UBN2 domain-containing protein (Dorcoceras hygrometricum): working notes on an antibody Fv binder

Target sequence: MFSKIQTCTIAREIWEKLTQICEGNEETKENKVIVALRKFELIKMKPEETMTEFDERFSSLVIELARLNKTYRNRELDLKVMQALPKE

Starting design: VH: QVHLQQSGAELLRPGTSVKMSCKASGYTNIYAIIGWTKQRPGHGLEWIGDIFPHSGNINYNEKFKGKATLTADKSSSTAYMQFSSLTSEDSAIYYCARFSLKFFSQRLDYYWGQGTSVTVSS VL: DIILTQDELSNPVTSGESVSISCRSSKSLLNLLGINLLNWFLQRPGQSPQLLIYLASNRDSGVSDRFSGSGSGTDFTLEISRVKAEDVGVYYCQQILSSPPTFGGGTKLEIK

Predicted structure:
Amino acid sequence: MFSKIQTCTIAREIWEKLTQICEGNEETKENKVIVALRKFELIKMKPEETMTEFDERFSSLVIELARLNKTYRNRELDLKVMQALPKE
Amino acid sequence: QVHLQQSGAELLRPGTSVKMSCKASGYTNIYAIIGWTKQRPGHGLEWIGDIFPHSGNINYNEKFKGKATLTADKSSSTAYMQFSSLTSEDSAIYYCARFSLKFFSQRLDYYWGQGTSVTVSS
Amino acid sequence: DIILTQDELSNPVTSGESVSISCRSSKSLLNLLGINLLNWFLQRPGQSPQLLIYLASNRDSGVSDRFSGSGSGTDFTLEISRVKAEDVGVYYCQQILSSPPTFGGGTKLEIK
């Protein structure tokens, strides 16, 4: 099980890769894509969520986005990774 | 620890429908993905579709769109697949599978049900 | 759809020997995170598939260390050392990168 700092670092690297790929791909405006992208932009570890539960939730969303094969347009992902975990 | 129990064998006539079930026990991961496969005698494994119960998203193999209907009941941890307009080519063993990824841990949990045998005969 | 191609084994294998099973993908199976989304299963006669190797190279819990997976991108290999009678069955690779997930055609392992 990763520490909170390790988890944040890994999530940041993942986020950066998703941003780079989404910006290079064709764009789409389907409602499913917009909803999934908004969930990803706003993803944050919930107050009573364990790291394992967050890993599962985050990973499921990454799979969902990848299957949609859509462009992700959020250019300010670096800080979202740090904000997804509780402040401590 | 995770067990997937599928509904019993079915003997059906052409043109009818069948609904089979897959009940999960021994787990608490609500982000797992539930998929269904078809295996005819002498053939390999063919993915029919999958459902993300937490979001409600469903993905069908194009070959089975209009043929298969996937649903899930989160309160009973049970997934369902319905096949319509049965023909002899639908005679097969149908498996459910349940998997979840954890990218931070680089782990995959992947469990199979025992299969539901469907025989379509006139 | 992503096509996975598995070669046939040319001959039944002698018990105790090692065997390699290949899986080639029509498209790279590295996802956005650099993880190979390729799994290996064994289906013994009359049984459900059993997960052996996940994410190209990770052995599932309880699976013998005689099994190992390797490869990346489009070319993957399952190695089975000291083949035993219990290893008889059909080996499938599966990609879970894109919808629909697809399987290879299977590689049948027989022992003479």

The target is the UBN2 domain-containing protein from Dorcoceras hygrometricum, and the binder is an antibody Fv. Binder residues carry the prefix H: or L: for heavy or light chain and are numbered sequentially along each chain; residues without a prefix belong to the target. The structures and the binding outcomes below are all computed; nothing here has been measured.

The modelled site is mostly helical, and its surface is mixed. D55, E56 and E64 are acidic, R67 is basic, and F54, F58, V62 and I63 offer greasy patches. In the starting design the heavy chain makes most of the contacts. H:D50 forms a salt bridge with R67, H:N57 and H:S55 hydrogen-bond to E64, and H:Y31 lies against E56, R57 and S60. In CDR-H3, H:F103 sits on S59, V62 and I63, while H:F104 covers F54, D55 and F58 and reaches F2, T7 and I10. The light chain adds lighter contacts to L18, I14 and R67.

The binder bearing H:S55G and H:F103L is predicted to engage the target far less tightly than the template, here the starting design. H:S55, in CDR-H2, hydrogen-bonds to E64, and glycine has no side chain to do that. H:F103, in CDR-H3, packs on S59, V62 and I63, and leucine is a smaller hydrophobic group. No reliable placement emerges for the mutant, so the loss can't be divided between the two. The template stays.

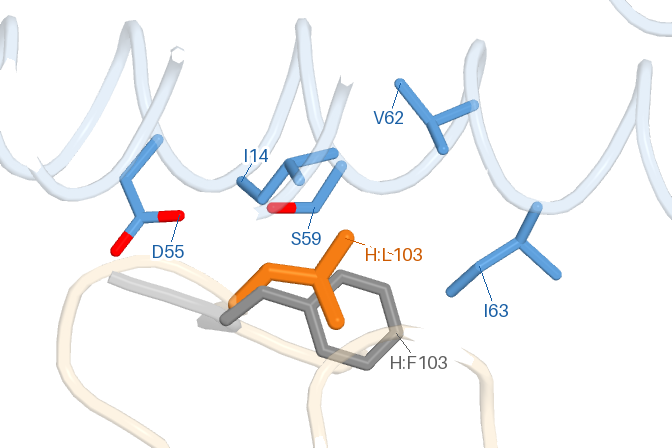
H:F103L with target residues I14, D55, S59, V62 and I63; the old side chain is gray, the new one orange and the target's residues blue. These views use one predicted model apiece and draw its polar contacts as dashes; the discussion ignores those that don't recur across predictions.

According to the prediction, H:S55G and H:N57Y together make the binder worse at holding the target. Both positions are in CDR-H2, and in the template both side chains hydrogen-bond to E64, with H:N57 also packing on it. Glycine gives up one of those bonds, and the bulkier tyrosine may not fit where asparagine did. The modelled interface is too uncertain to say more, and the template is unchanged.

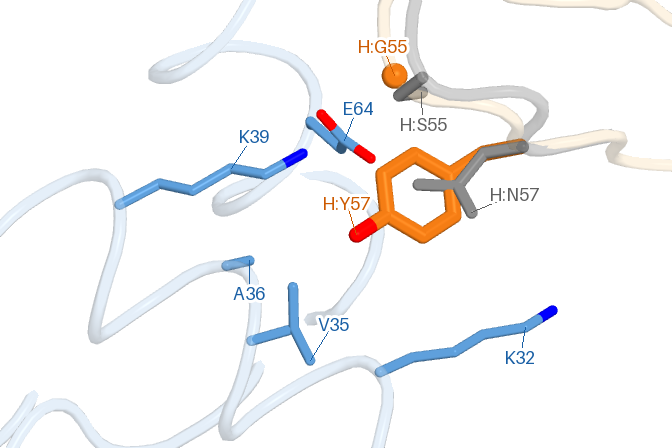
H:N57Y and H:S55G laid onto the earlier design's pose, with target residues K32, V35, A36, K39 and E64.

Let's talk about H:I33Y, a single replacement in CDR-H1. It is predicted to help binding to the target. Isoleucine touches only I63; tyrosine keeps that contact, adds packing on E64 and R67, and hydrogen-bonds to E64. Nearby, H:F52 trades I63 and R67 for S60, and H:S55 loses its bond to E64. A likely reason for the gain is that tyrosine is both aromatic and polar, which suits a greasy residue flanked by charged ones. H:Y33 joins the template.

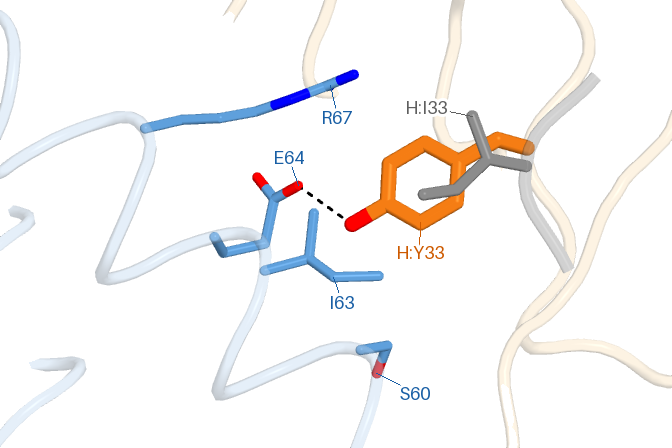
H:I33Y with target residues S60, I63, E64 and R67.

The effect of L:K27Q and L:S98A on binding is predicted to be neutral. L:K27, in CDR-L1, places a positive charge near the positive R73, and glutamine removes it without making a lasting contact. L:S98, in CDR-L3, only grazes K70, and alanine loses even that. Neither residue was contributing much, which probably explains the flat result. The template keeps lysine and serine.

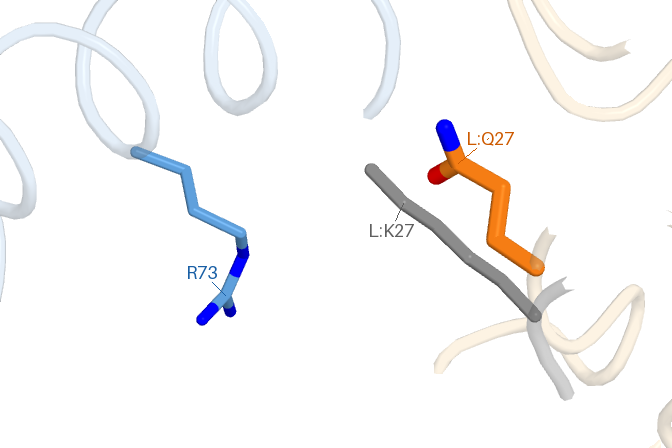
L:K27Q with target residue R73.

The mutant with H:F103H and L:S99I should, by prediction, bind the target less avidly than the template. Histidine keeps the backbone hydrogen bonds to D55 and S59 and gains a further bond to S59, but it no longer packs on I63. In CDR-L3, isoleucine keeps the contacts serine had: packing on R67 and a backbone hydrogen bond to K70. The more polar histidine may suit the greasy side of this site poorly, though the pairing leaves that unproven. Both replacements are dropped.

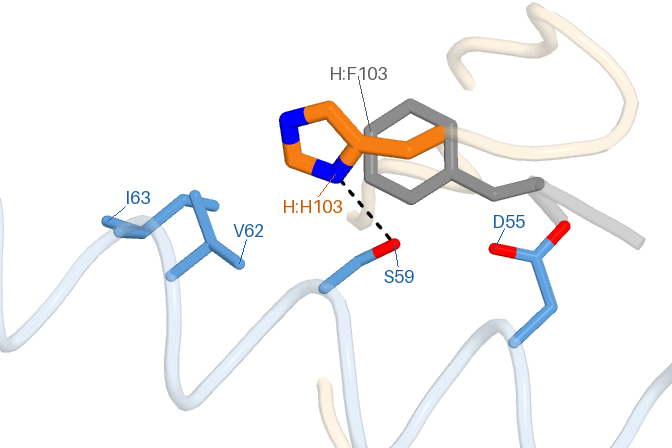
H:F103H with target residues D55, S59, V62 and I63.

The binder bearing H:F103D is predicted to engage the target far less tightly than the template does. This is a lone replacement, so the drop belongs to it. Phenylalanine packs on S59, V62 and I63; aspartate would put a negative charge beside those hydrophobic residues and close to the acidic D55. That clash of character is the likely cause, although the model gives no dependable view of the new contacts. H:F103 remains.

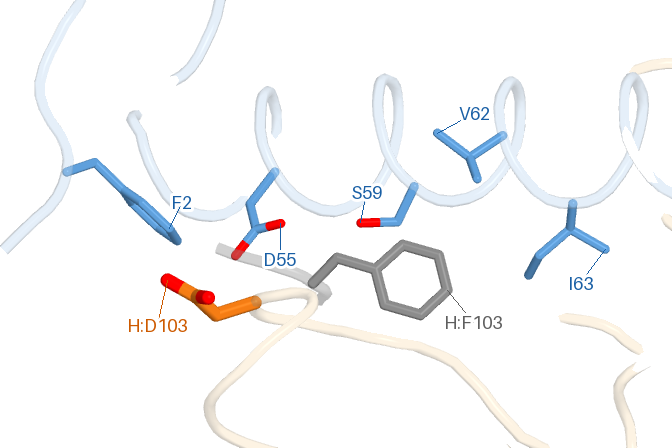
H:F103D laid onto the earlier design's pose, with target residues F2, D55, S59, V62 and I63.

According to the prediction, H:N59D with L:L33M makes the binder worse at holding the target. H:N59, in CDR-H2, has only a marginal contact with R67, and aspartate turns it into a salt bridge with packing. L:L33, in CDR-L1, leaves I14 and V62, and methionine settles on F2 instead. Meanwhile H:Y33 and L:S99 both lose their packing on R67. The new salt bridge may therefore come at the expense of existing contacts to the same arginine. The template stands.

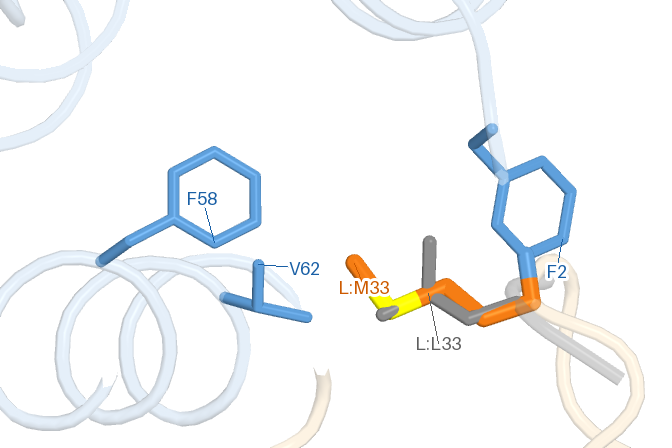
L:L33M, with the old binder laid onto the new pose, and target residues F2, F58 and V62.

Let's talk about H:Y31E and L:P100W. Together they are predicted to hurt binding to the target badly. H:Y31, in CDR-H1, packs on E56 and R57; glutamate brings a negative charge up to the negative E56, a plausible source of repulsion. L:P100, in CDR-L3, has only a glancing contact with K70, and tryptophan is far larger. With no trustworthy pose, the two effects stay tangled. Neither replacement is kept.

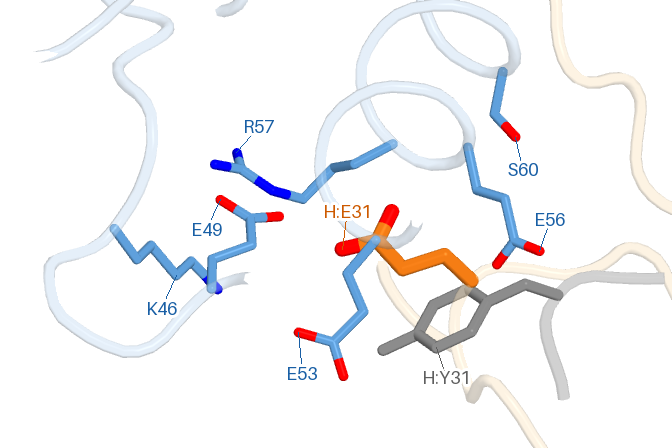
H:Y31E with target residues K46, E49, E53, E56, R57 and S60.

The effect of H:Y31E and H:Y33Q on binding is predicted to be strongly detrimental. Both replacements are in CDR-H1 and both remove an aromatic ring. At position 31 the ring rests on E56 and R57; at position 33 it packs on I63, E64 and R67 and hydrogen-bonds to E64. Glutamine is polar but cannot offer the same aromatic surface. The model doesn't settle on an interface, so the blame can't be shared out. Both tyrosines stay in the template.

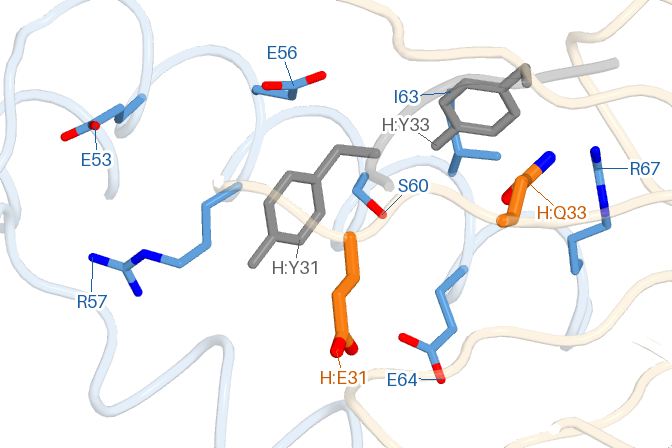
H:Y31E and H:Y33Q with target residues E53, E56, R57, S60, I63, E64 and R67.

The H:D50W mutant should, by prediction, bind the target much less avidly than the template. H:D50, in CDR-H2, forms a salt bridge with R67. Tryptophan is large and uncharged, so it cannot replace that pairing, and this is probably what costs the design. As the only replacement made, it carries the whole effect, even though its own contacts are not resolved. H:D50 is retained.

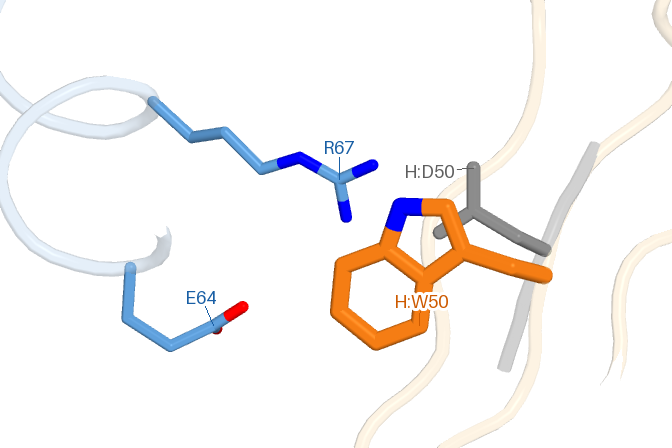
H:D50W laid onto the earlier design's pose, with target residues E64 and R67.

The binder bearing H:K102R and H:F104L is predicted to engage the target more tightly than the template does. Both positions are in CDR-H3. Arginine keeps lysine's positive charge and its packing on the acidic D55 and E56. Leucine keeps the packing on F54, D55 and F58 and the backbone hydrogen bond to D55, gives up F2 and I10, and picks up P86. The contacts don't clearly explain the gain, nor which replacement supplies it. Both enter the template.

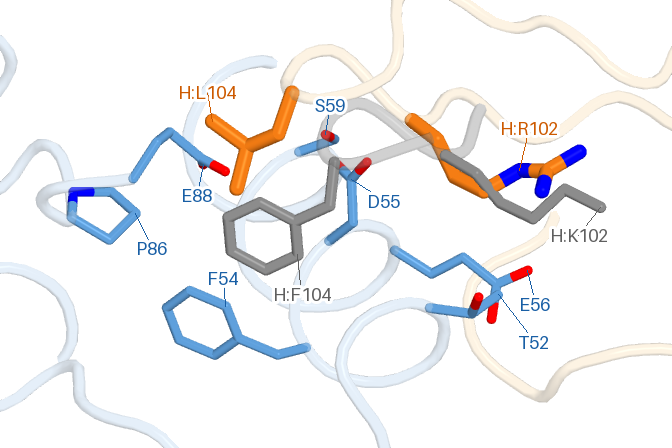
H:F104L and H:K102R with target residues T52, F54, D55, E56, S59, P86 and E88.

According to the prediction, H:Y31D makes the binder worse at holding the target. Here the replacement stands alone. Tyrosine packs on E56 and R57, while aspartate scarcely meets E56. H:Y33 and H:F52 also lose packing on E64, and L:S99 loses R67; new contacts from H:R102 to T52 and from L:L32 to Y72 and R73 don't make up for it. A small acid facing the acidic E56 is the likely problem. H:Y31 stays.

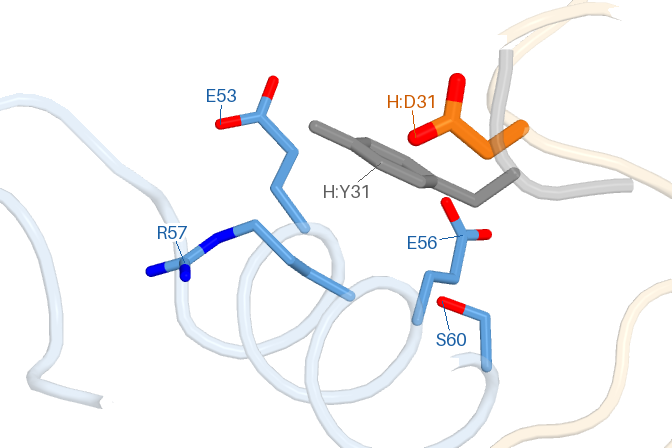
H:Y31D with target residues E53, E56, R57 and S60.

Let's talk about H:F103L and L:L33N. Together they are predicted to help binding to the target. Leucine at H:103 keeps the backbone hydrogen bonds to D55 and S59 and the packing on S59 and V62, losing only I63. L:L33 packs on L85 in the template; as the binder shifts, asparagine instead packs on N74 and hydrogen-bonds to it through both backbone and side chain. H:L104 gains V81, and L:L32 gains T71 and Y72, while L:S99 loses R67 and K70. The polar match at N74 may contribute, but the two replacements are not separated. Both join the template.

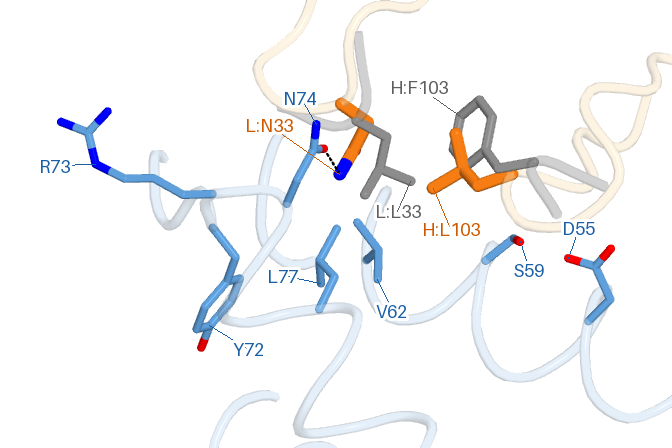
H:F103L and L:L33N, with the old binder laid onto the new pose, and target residues D55, S59, V62, Y72, R73, N74 and L77.

The effect of H:R102V and H:L104D on binding is predicted to be severely detrimental. H:R102 packs on T52, D55 and E56, and valine drops the positive charge beside those acids. H:L104 packs on F54, D55, F58 and V81, and aspartate puts a negative charge there, next to D55. Both changes run against the local chemistry, which is a reasonable inference for the loss, but no clear pose separates them. The template is untouched.

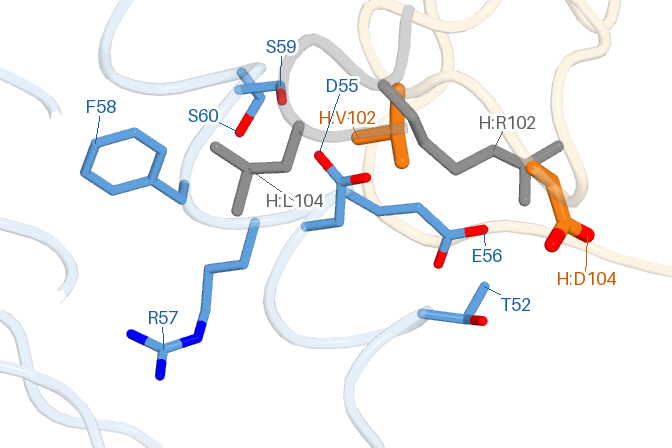
H:R102V and H:L104D laid onto the earlier design's pose, with target residues T52, D55, E56, R57, F58, S59 and S60.

The mutant with H:Y33I and L:N33L should, by prediction, bind the target far less avidly than the template. Isoleucine has only slight contact with I63 and R67 and loses the hydrogen bond to E64. Leucine loses every contact with N74 and just brushes F58. The binder shifts again, and H:L104 lets go of V81. Two nonpolar side chains taking the place of polar contacts is a fair explanation for the pair, not for either alone. The template is kept.

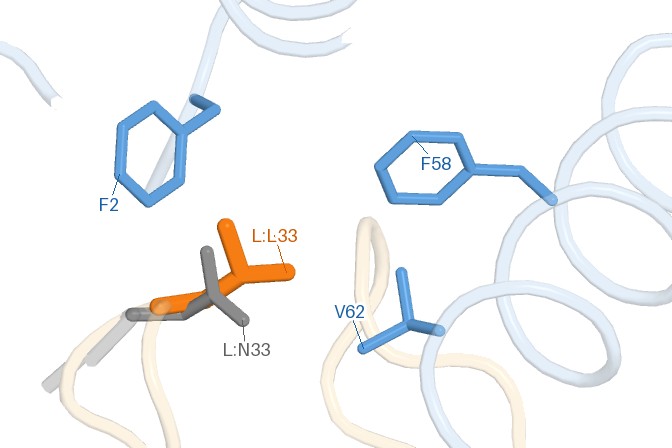
L:N33L, with the old binder laid onto the new pose, and target residues F2, F58 and V62.

The best design overall is therefore the template that gained H:F103L and L:L33N. It differs from the start by H:I33Y, H:K102R, H:F103L, H:F104L and L:L33N, and is predicted to bind far better than the start, with moderate confidence in its interface.

Final design: VH: QVHLQQSGAELLRPGTSVKMSCKASGYTNIYAYIGWTKQRPGHGLEWIGDIFPHSGNINYNEKFKGKATLTADKSSSTAYMQFSSLTSEDSAIYYCARFSLRLLSQRLDYYWGQGTSVTVSS VL: DIILTQDELSNPVTSGESVSISCRSSKSLLNLNGINLLNWFLQRPGQSPQLLIYLASNRDSGVSDRFSGSGSGTDFTLEISRVKAEDVGVYYCQQILSSPPTFGGGTKLEIK

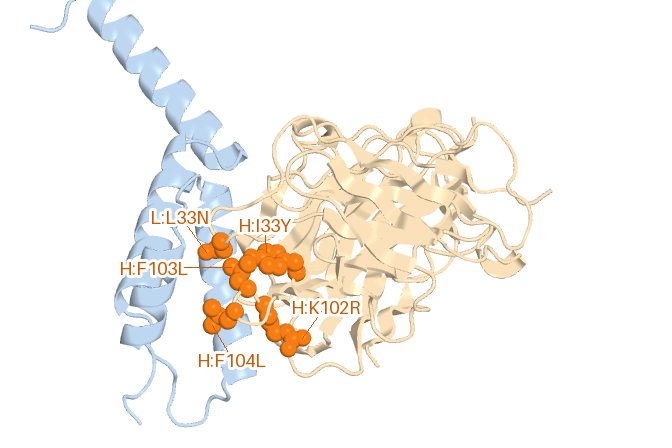
The whole final complex, with the target pale blue, the binder pale orange and the side chains that differ from the start shown as orange spheres.

What do the predictions favor against this target? The heavy chain carries most of the interface. At H:50 they favor an acid to pair with R67; tryptophan alone ruins the design. At H:33 they favor tyrosine, which packs on I63 and hydrogen-bonds to E64. At H:31 they favor an aromatic residue and disfavor acids near E56, with aspartate the isolated case.

In CDR-H3, H:103 wants a hydrophobic side chain over S59 and V62. Phenylalanine and leucine both appear in strong designs, aspartate alone is very damaging, and histidine is doubtful because it was tried with a partner. H:104 seems to want a nonpolar residue against F54 and F58, and H:102 a positive one near D55 and E56, though both lessons rest on paired replacements. On the light chain, asparagine at L:33 looks useful for reaching N74, again without isolated proof.

Serine at H:55 and asparagine at H:57 are the safer choices, but neither has been tested alone. An extra acid at H:59 is no sure gain, even with R67 in reach. Above all, avoid placing negative charge against the target's acidic and greasy patches, and avoid giving up the salt bridge to R67.